Side-chain swaps in a minibinder for a Tox-REase-5 protein

The target is a Tox-REase-5 domain-containing protein from Mycobacterium.

Target sequence: MSERAAQYQTQITGHPARTEAYRVDGVDFDGFKDGALIEVKSYYSNLIENGQWKWFFSKQQNLIDQAKNQVRVAKGTPVRWVFAEAETMALMKKMFDDAGLEGMIGYVVVPPQ

Starting binder: SFEKFKREFRELYGSTSIEDFQKAYDDLQEMLDSGEPDFPVEDGEDDGDDFYYDPDFIEAFMDFLKDLIEEKKAQ

Modelled complex:
């Protein structure tokens, strides 16, 4: 994890990155805040070009699987994905909506400090 | 593991052009040249490997792309 990604995760969760995860039924989240399970996605813009994943980025299904597993184990607890970059949020939201997760994840963009 | 990454990459992209491999190589070089490359580091991803674009991975991936380019030139 890059230094600025670790700093952003700490900004959002309030605890040091790389220390602890919130685990629910074997699935990890970055935090829990305001009654929601928090996932933090910091800096993906190096893998995005013209609103699309770069062709050599092959982990889109891993992201989809992460989101699906989180929604499954949350059992109605809100799941909120917090993004440093609006471009990243837009691309991941479309990808997750297309994968059947529409309306199941809260998306918010919070600029890095 | 990186060996698993290489095997899966070949399965998906083995027919990719030399030009596209070169562009990927150049994009990765720009990430290294930034001095603090932005990358999606997500511990605990479901493929069983903690796989992310840190400087060591980026360098290994660039070496792999160069091998793929040389293989296509030899065909």
């Amino acid at each position: 994890m890059s230094e600025r990604a670790a700093q952003y995760q700490t900004q959002i969760t309030g605890h040091p990155a790389r220390t602890e995860a919130y685990r629910v039924d074997g699935v990890d989240f970055d935090g829990f805040k305001d009654g929601a399970l928090i996932e933090v996605k910091s800096y993906y813009s190096n893998l995005i070009e013209n609103g699309q994943w770069k062709w050599f980025f092959s982990k889109q299904q891993n992201l989809i699987d992460q989101a699906k597993n989180q929604v499954r184990v949350a059992k109605g607890t809100p799941v909120r994905w917090v993004f440093a970059e609006a471009e990243t949020m837009a691309l991941m939201k479309k990808m997750f909506d297309d994968a059947g997760l529409e309306g199941m994840i809260g998306y918010v963009v919070v600029p890095p400090q | 593991s990186f060996e698993k990454f290489k095997r899966e990459f070949r399965e998906l992209y083995g027919s990719t052009s030399i030009e596209d491999f070169q562009k990927a190589y150049d994009d990765l070089q720009e990430m290294l040249d930034s001095g603090e490359p932005d990358f999606p580091v997500e511990d605990g991803e479901d493929d069983g490997d903690d796989f992310y674009y840190d400087p060591d991975f980026i360098e290994a991936f660039m070496d792999f792309l160069k091998d793929l380019i040389e293989e296509k030139k030899a065909q």

All structures and binding effects here are computed, not measured.

Q: For predicted binding, is the binder mutant A24M, P40V, Y52I an upgrade or a downgrade?

A: A large downgrade, with no reliable pose. Binder Ala24 originally sits against target Trp55 and Phe56, and Pro40 against target Tyr44 and Leu47. Methionine may crowd the first patch, or valine may loosen the loop at the second. The starting design remains the template, the running best on which mutants are built.

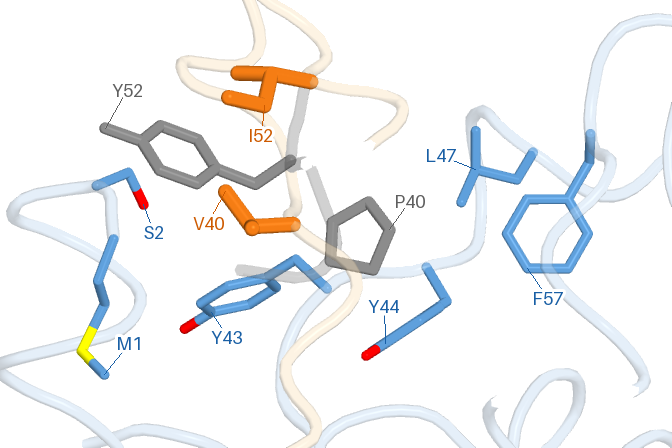
P40V and Y52I, with old side chains gray, new ones orange, and target residues, including Met1, Tyr44 and Leu47, blue. Here and below, any dashes link polar atoms that lie close in one sampled model; a bond that most other predictions lack is treated as absent in the text.

Q: If you try E45Y, Y52V and F61M, what binding prediction do you anticipate?

A: A decline. The new loop tyrosine reaches target Asn69, but position 61 in the binder's third helix lets go of target Phe56, and binder Asp38 loses its salt bridge to target Arg4. The lost aromatic pairing may outweigh the gain.

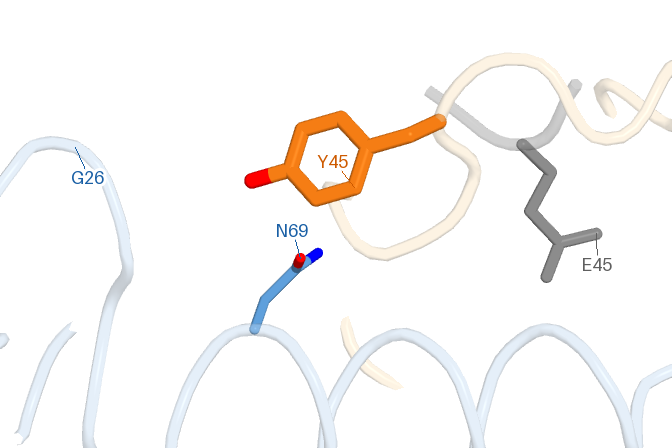
E45Y near target Gly26 and Asn69, with the old binder overlaid on the new pose.

Q: Do F5L, D20E and Y52N hurt or help modelled binding?

A: They hurt badly, leaving no dependable pose. In the template, binder Asp20 rests on target Trp55, while Phe5 and Tyr52 only graze the target. These modest contacts do not explain so large a loss.

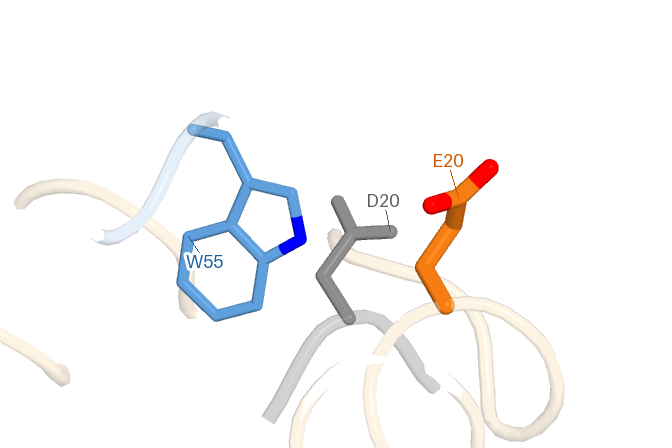
D20E beside target Trp55.

Q: Is the A24T, F39I, E45H mutant a predicted upgrade or downgrade?

A: A large downgrade, again without a convincing pose. Of these binder positions, only Ala24 has steady target contacts. Both mutants that enlarge it fare poorly, suggesting limited room against target Trp55 and Phe56, though neither isolates that swap.

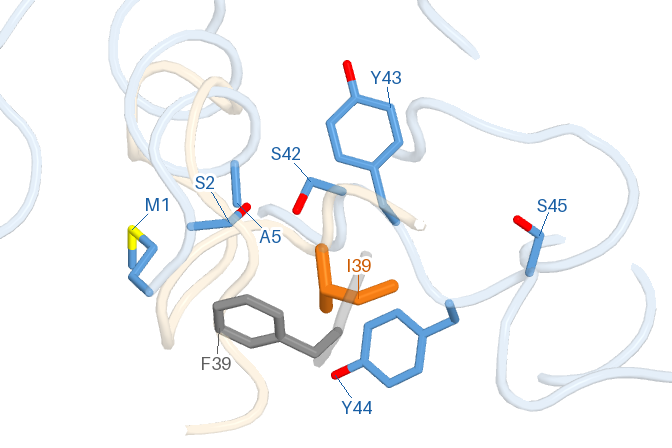
F39I near target Met1, Tyr43 and Tyr44, with the mutant overlaid on the earlier pose.

Q: What would you expect for binding from F39K, E42Y and D47H?

A: A predicted decline. None of the new loop residues grips the target. As the pose shifts, binder Tyr52 gains contacts around target Phe57, but binder Asp38 leaves target Arg4 and Tyr43, perhaps an unfavorable trade.

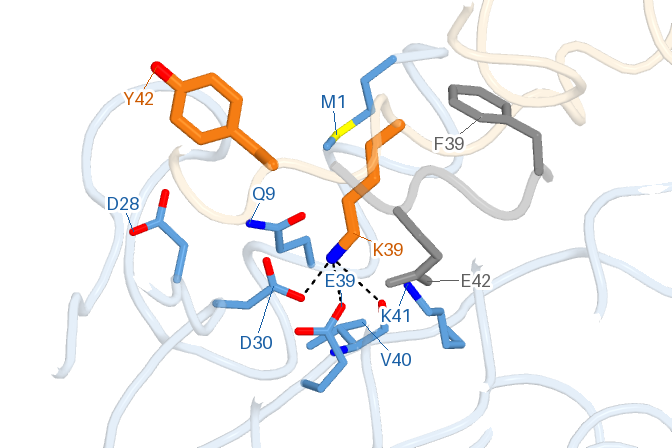
F39K and E42Y near target Met1, Asp28 and Lys41, with the old binder overlaid on the new pose.

Q: Say whether E36R, D38Q and Y53W hurt or help computed binding.

A: They hurt. Binder Trp53 finds target Leu47 and Phe56, but the loop gives up Glu36's hydrogen bond and Asp38's salt bridge, both to target Arg4. Placing another arginine beside that positive residue probably adds repulsion.

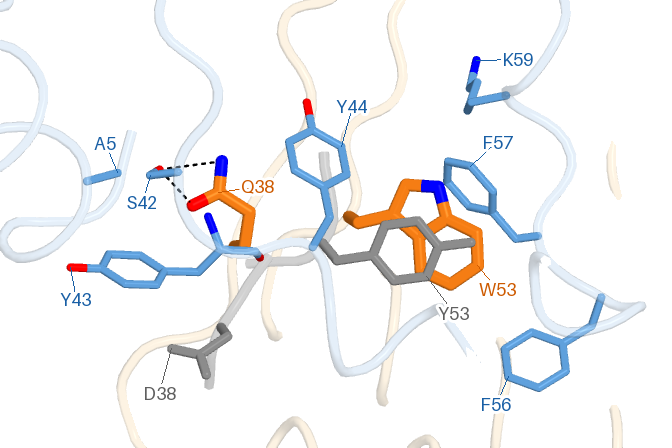
D38Q and Y53W with target Tyr43, Tyr44, Phe56 and Phe57.

Q: For modelled binding, is the T16K, M31I, D38E mutant an upgrade or a downgrade?

A: An upgrade, and all three swaps enter the template. Binder Lys16 still touches target Trp55. In the binder's second helix, Ile31 keeps target Asn46 and adds Leu47, a good match for a branched hydrocarbon. Binder Glu38 leaves target Arg4 to lie against Met1 and form a backbone hydrogen bond with Tyr44. The shifted pose may fit more snugly, but no swap can take sole credit.

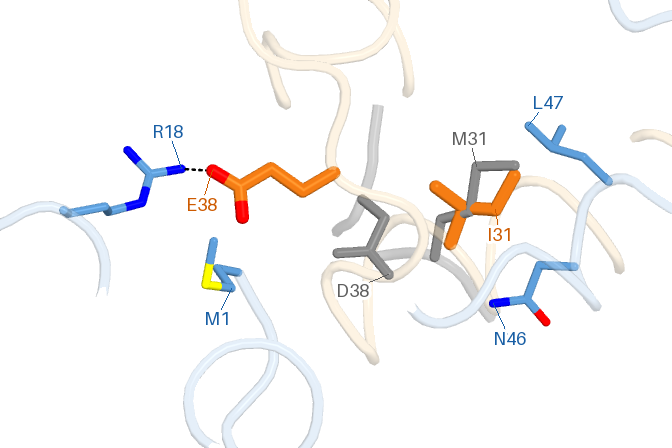
D38E and M31I with target Met1, Arg18, Asn46 and Leu47, the old binder overlaid on the new pose.

Q: If you try F21M, E30R and S34H on this template, what do you anticipate?

A: A steep decline in predicted binding. All three lie in the binder's second helix. Met21 only brushes target Trp55, His34 lacks serine's hydrogen bond to target Asn46, and Arg30 brings positive charge near target Lys54. Binder Lys23 also loses its salt bridge to target Glu49. Poorer packing and charge matching probably both contribute.

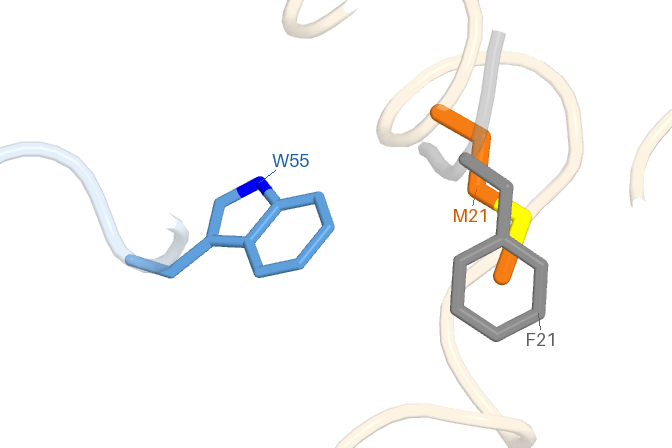
F21M beside target Trp55.

Q: Do E30N, E38M and E42Y hurt or help predicted binding?

A: Neither, so the template stays. Binder positions 30 and 42 only skim the target before and after. Binder Met38 still rests on target Met1, although the backbone hydrogen bond to Tyr44 goes. An acid at 38 thus seems dispensable in this setting.

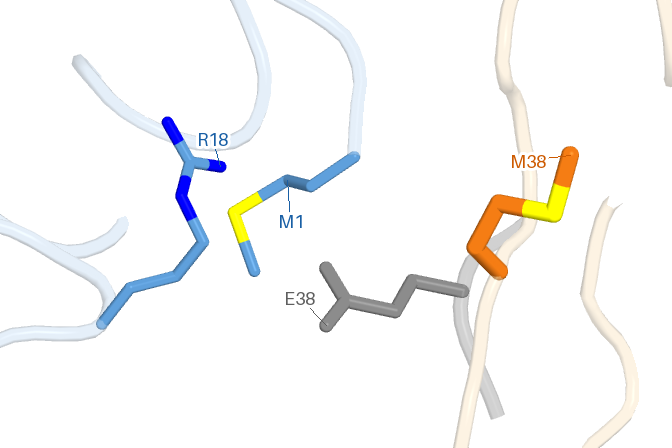
E38M with target Met1 and Arg18.

Q: Is the F5Q, D20R, E30Y mutant a computed upgrade or downgrade?

A: A large downgrade. Binder Tyr30 meets target Asn46, but binder Ile31 loses it, and the new arginine barely reaches target Trp55. Binder Lys23 and Phe61 also part from target Glu49 and Phe56, respectively. The helices appear to be unseated from the aromatic patch.

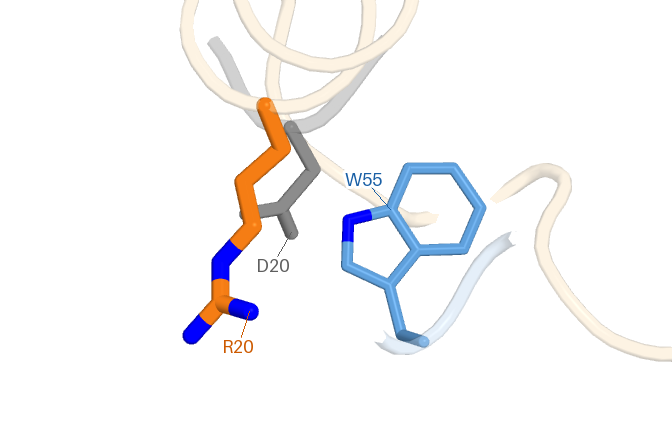
D20R beside target Trp55.

Q: What binding outcome would you anticipate from E30N, E36P and F39I?

A: A predicted improvement, and all three join the template. Binder Pro36 gives up glutamate's contacts, including a salt bridge to target Arg4, while binder Ile39 trades target Leu47 for Tyr44 and keeps Phe57. In the shifted pose, binder Ile31 reaches target Phe56, and binder Ser34 and Pro40 gain backbone hydrogen bonds to target Arg4 and Asn62. Proline restricts the backbone, so a better loop shape may be responsible, though the swaps are not separated.

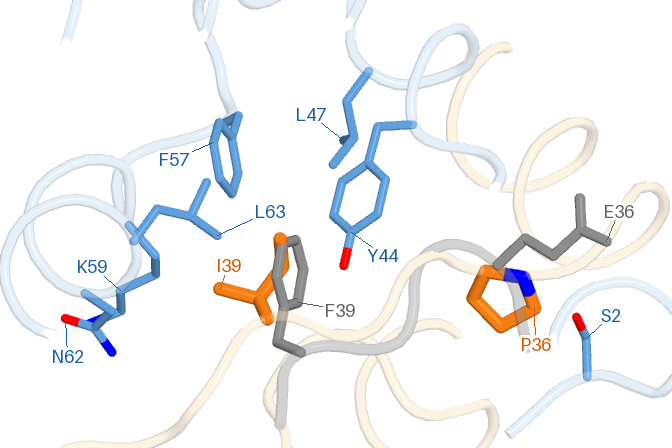
F39I and E36P with target Ser2, Tyr44, Leu47 and Phe57.

Q: Say whether I31M, I39E and V41E hurt or help modelled binding.

A: They hurt greatly. Binder Met31 misses target Phe56, and binder Glu39 abandons target Tyr44 and Phe57, whose rings probably suit a hydrocarbon better than a charge. A new salt bridge from binder Asp50 to target Lys59 apparently cannot compensate.

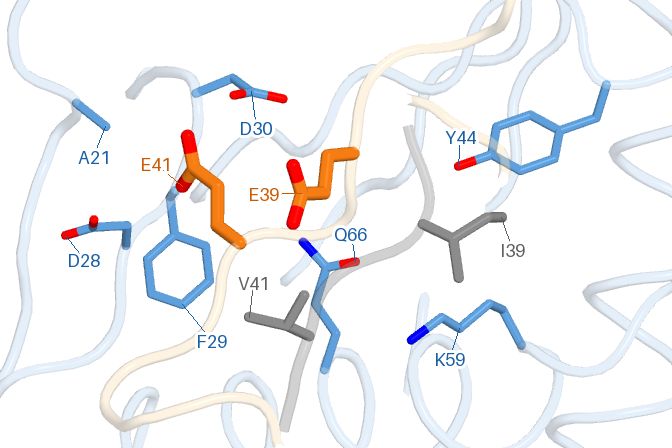
I39E and V41E with target Tyr44, Lys59 and Gln66.

Q: For predicted binding, is the K16W, D27F, V41Y mutant an upgrade or a downgrade?

A: A large downgrade, with no trustworthy pose. In the template, binder Asp27 pairs with target Lys54 and lies against Phe56, while binder Lys16 touches target Trp55. Losing that salt bridge may matter, as may the bulk of three new aromatic side chains.

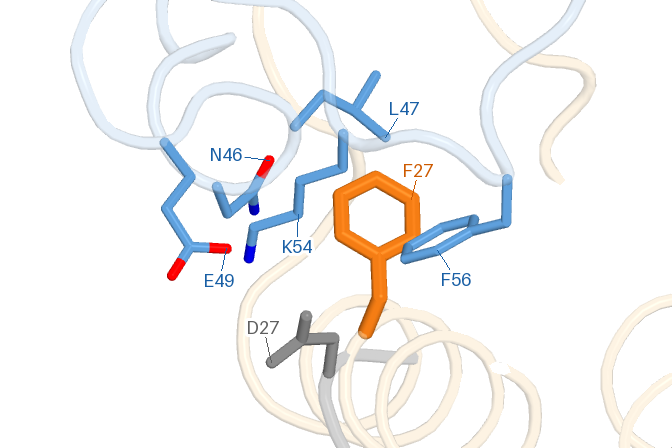
D27F near target Glu49, Lys54 and Phe56, with the mutant overlaid on the earlier pose.

Q: If you try D20L, E38F and D43S, what do you expect?

A: A sharp decline in computed binding. Binder Leu20 makes fuller contact with target Trp55, but binder Phe38 loses the salt bridge to target Arg18 and the backbone hydrogen bond to Tyr44. Binder Ile31 also slips off target Leu47 and Phe56, so the shift in pose may cost more than the local packing gains.

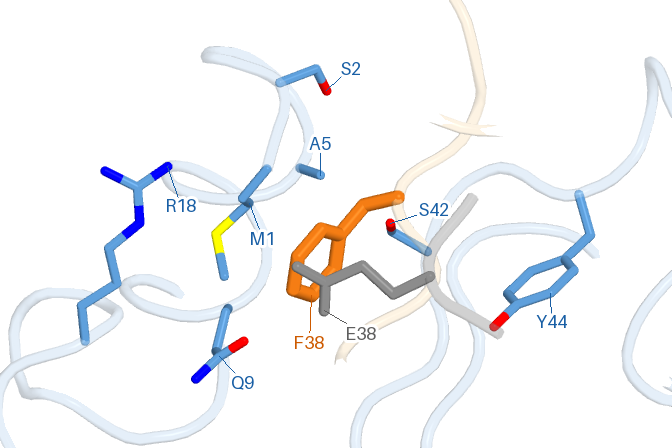
E38F with target Met1, Arg18 and Tyr44.

Q: Do E38D, E42D and F51I hurt or help predicted binding?

A: They hurt. Binder Asp38 no longer pairs with target Arg18, binder Asp42 leaves target Asn62 and sits near the like-charged Asp65, and binder Ile31 loses target Phe56. Both acids keep their charge but shorten, suggesting that reach matters in this pose.

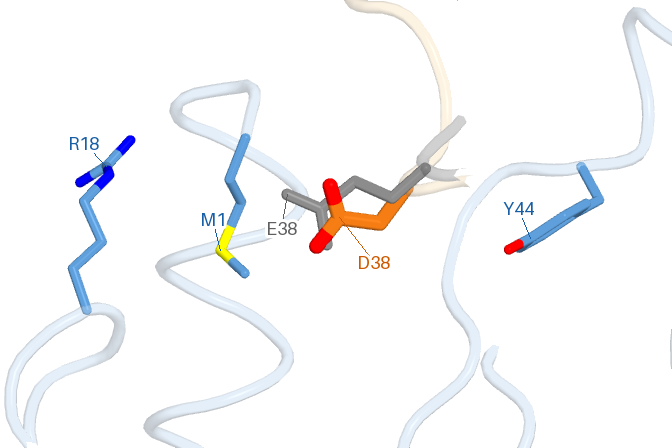
E38D with target Met1, Arg18 and Tyr44.

Q: Is the P37V, E38D, F51D mutant a modelled upgrade or downgrade?

A: A large downgrade. Binder Val37 touches target Tyr43 in place of Tyr44 and Leu47. Binder Asp38 again misses target Arg18, and binder Ile31 loses target Phe56. Although binder Asp51 hydrogen-bonds to the backbone of target Met1 and Ser2, removing proline may disturb the loop's fit.

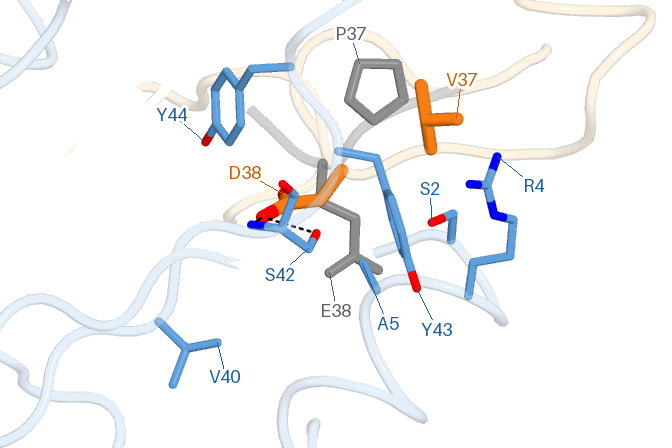
E38D and P37V with target Ser42, Tyr43 and Tyr44, the old binder overlaid on the new pose.

The best design overall carries T16K, E30N, M31I, E36P, D38E and F39I. It is predicted to bind far better than the start, with a confidently modelled interface.

Final binder: SFEKFKREFRELYGSKSIEDFQKAYDDLQNILDSGPPEIPVEDGEDDGDDFYYDPDFIEAFMDFLKDLIEEKKAQ

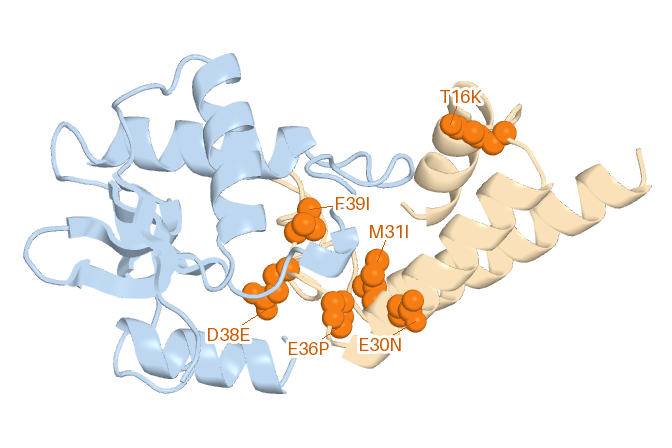
The final complex, with the target pale blue, the binder pale orange and side chains that differ from the start as orange spheres.

The predictions favor a hydrophobic cradle for target Trp55 and Phe56, built from binder aromatics at 9, 13, 21 and 61, a small Ala24, and aliphatic Leu28 and Ile31. At its rim, binder Lys23 and Asp27 complement target Glu49 and Lys54, and binder Ser34 hydrogen-bonds to target Asn46.

In the binder's loop, they favor prolines at 36, 37 and 40, with Pro37 and nonpolar Ile39 covering target Tyr44, Leu47 and Phe57. Glutamate at 38 reaches target Arg18 in the final pose, although methionine is tolerated earlier. Since every swap comes with others, the cautions are inferences: avoid bulk at binder positions 24 and 27, charge at 39, positive charge near target Arg4 or Lys54, and changes that pull binder Ile31 off target Phe56.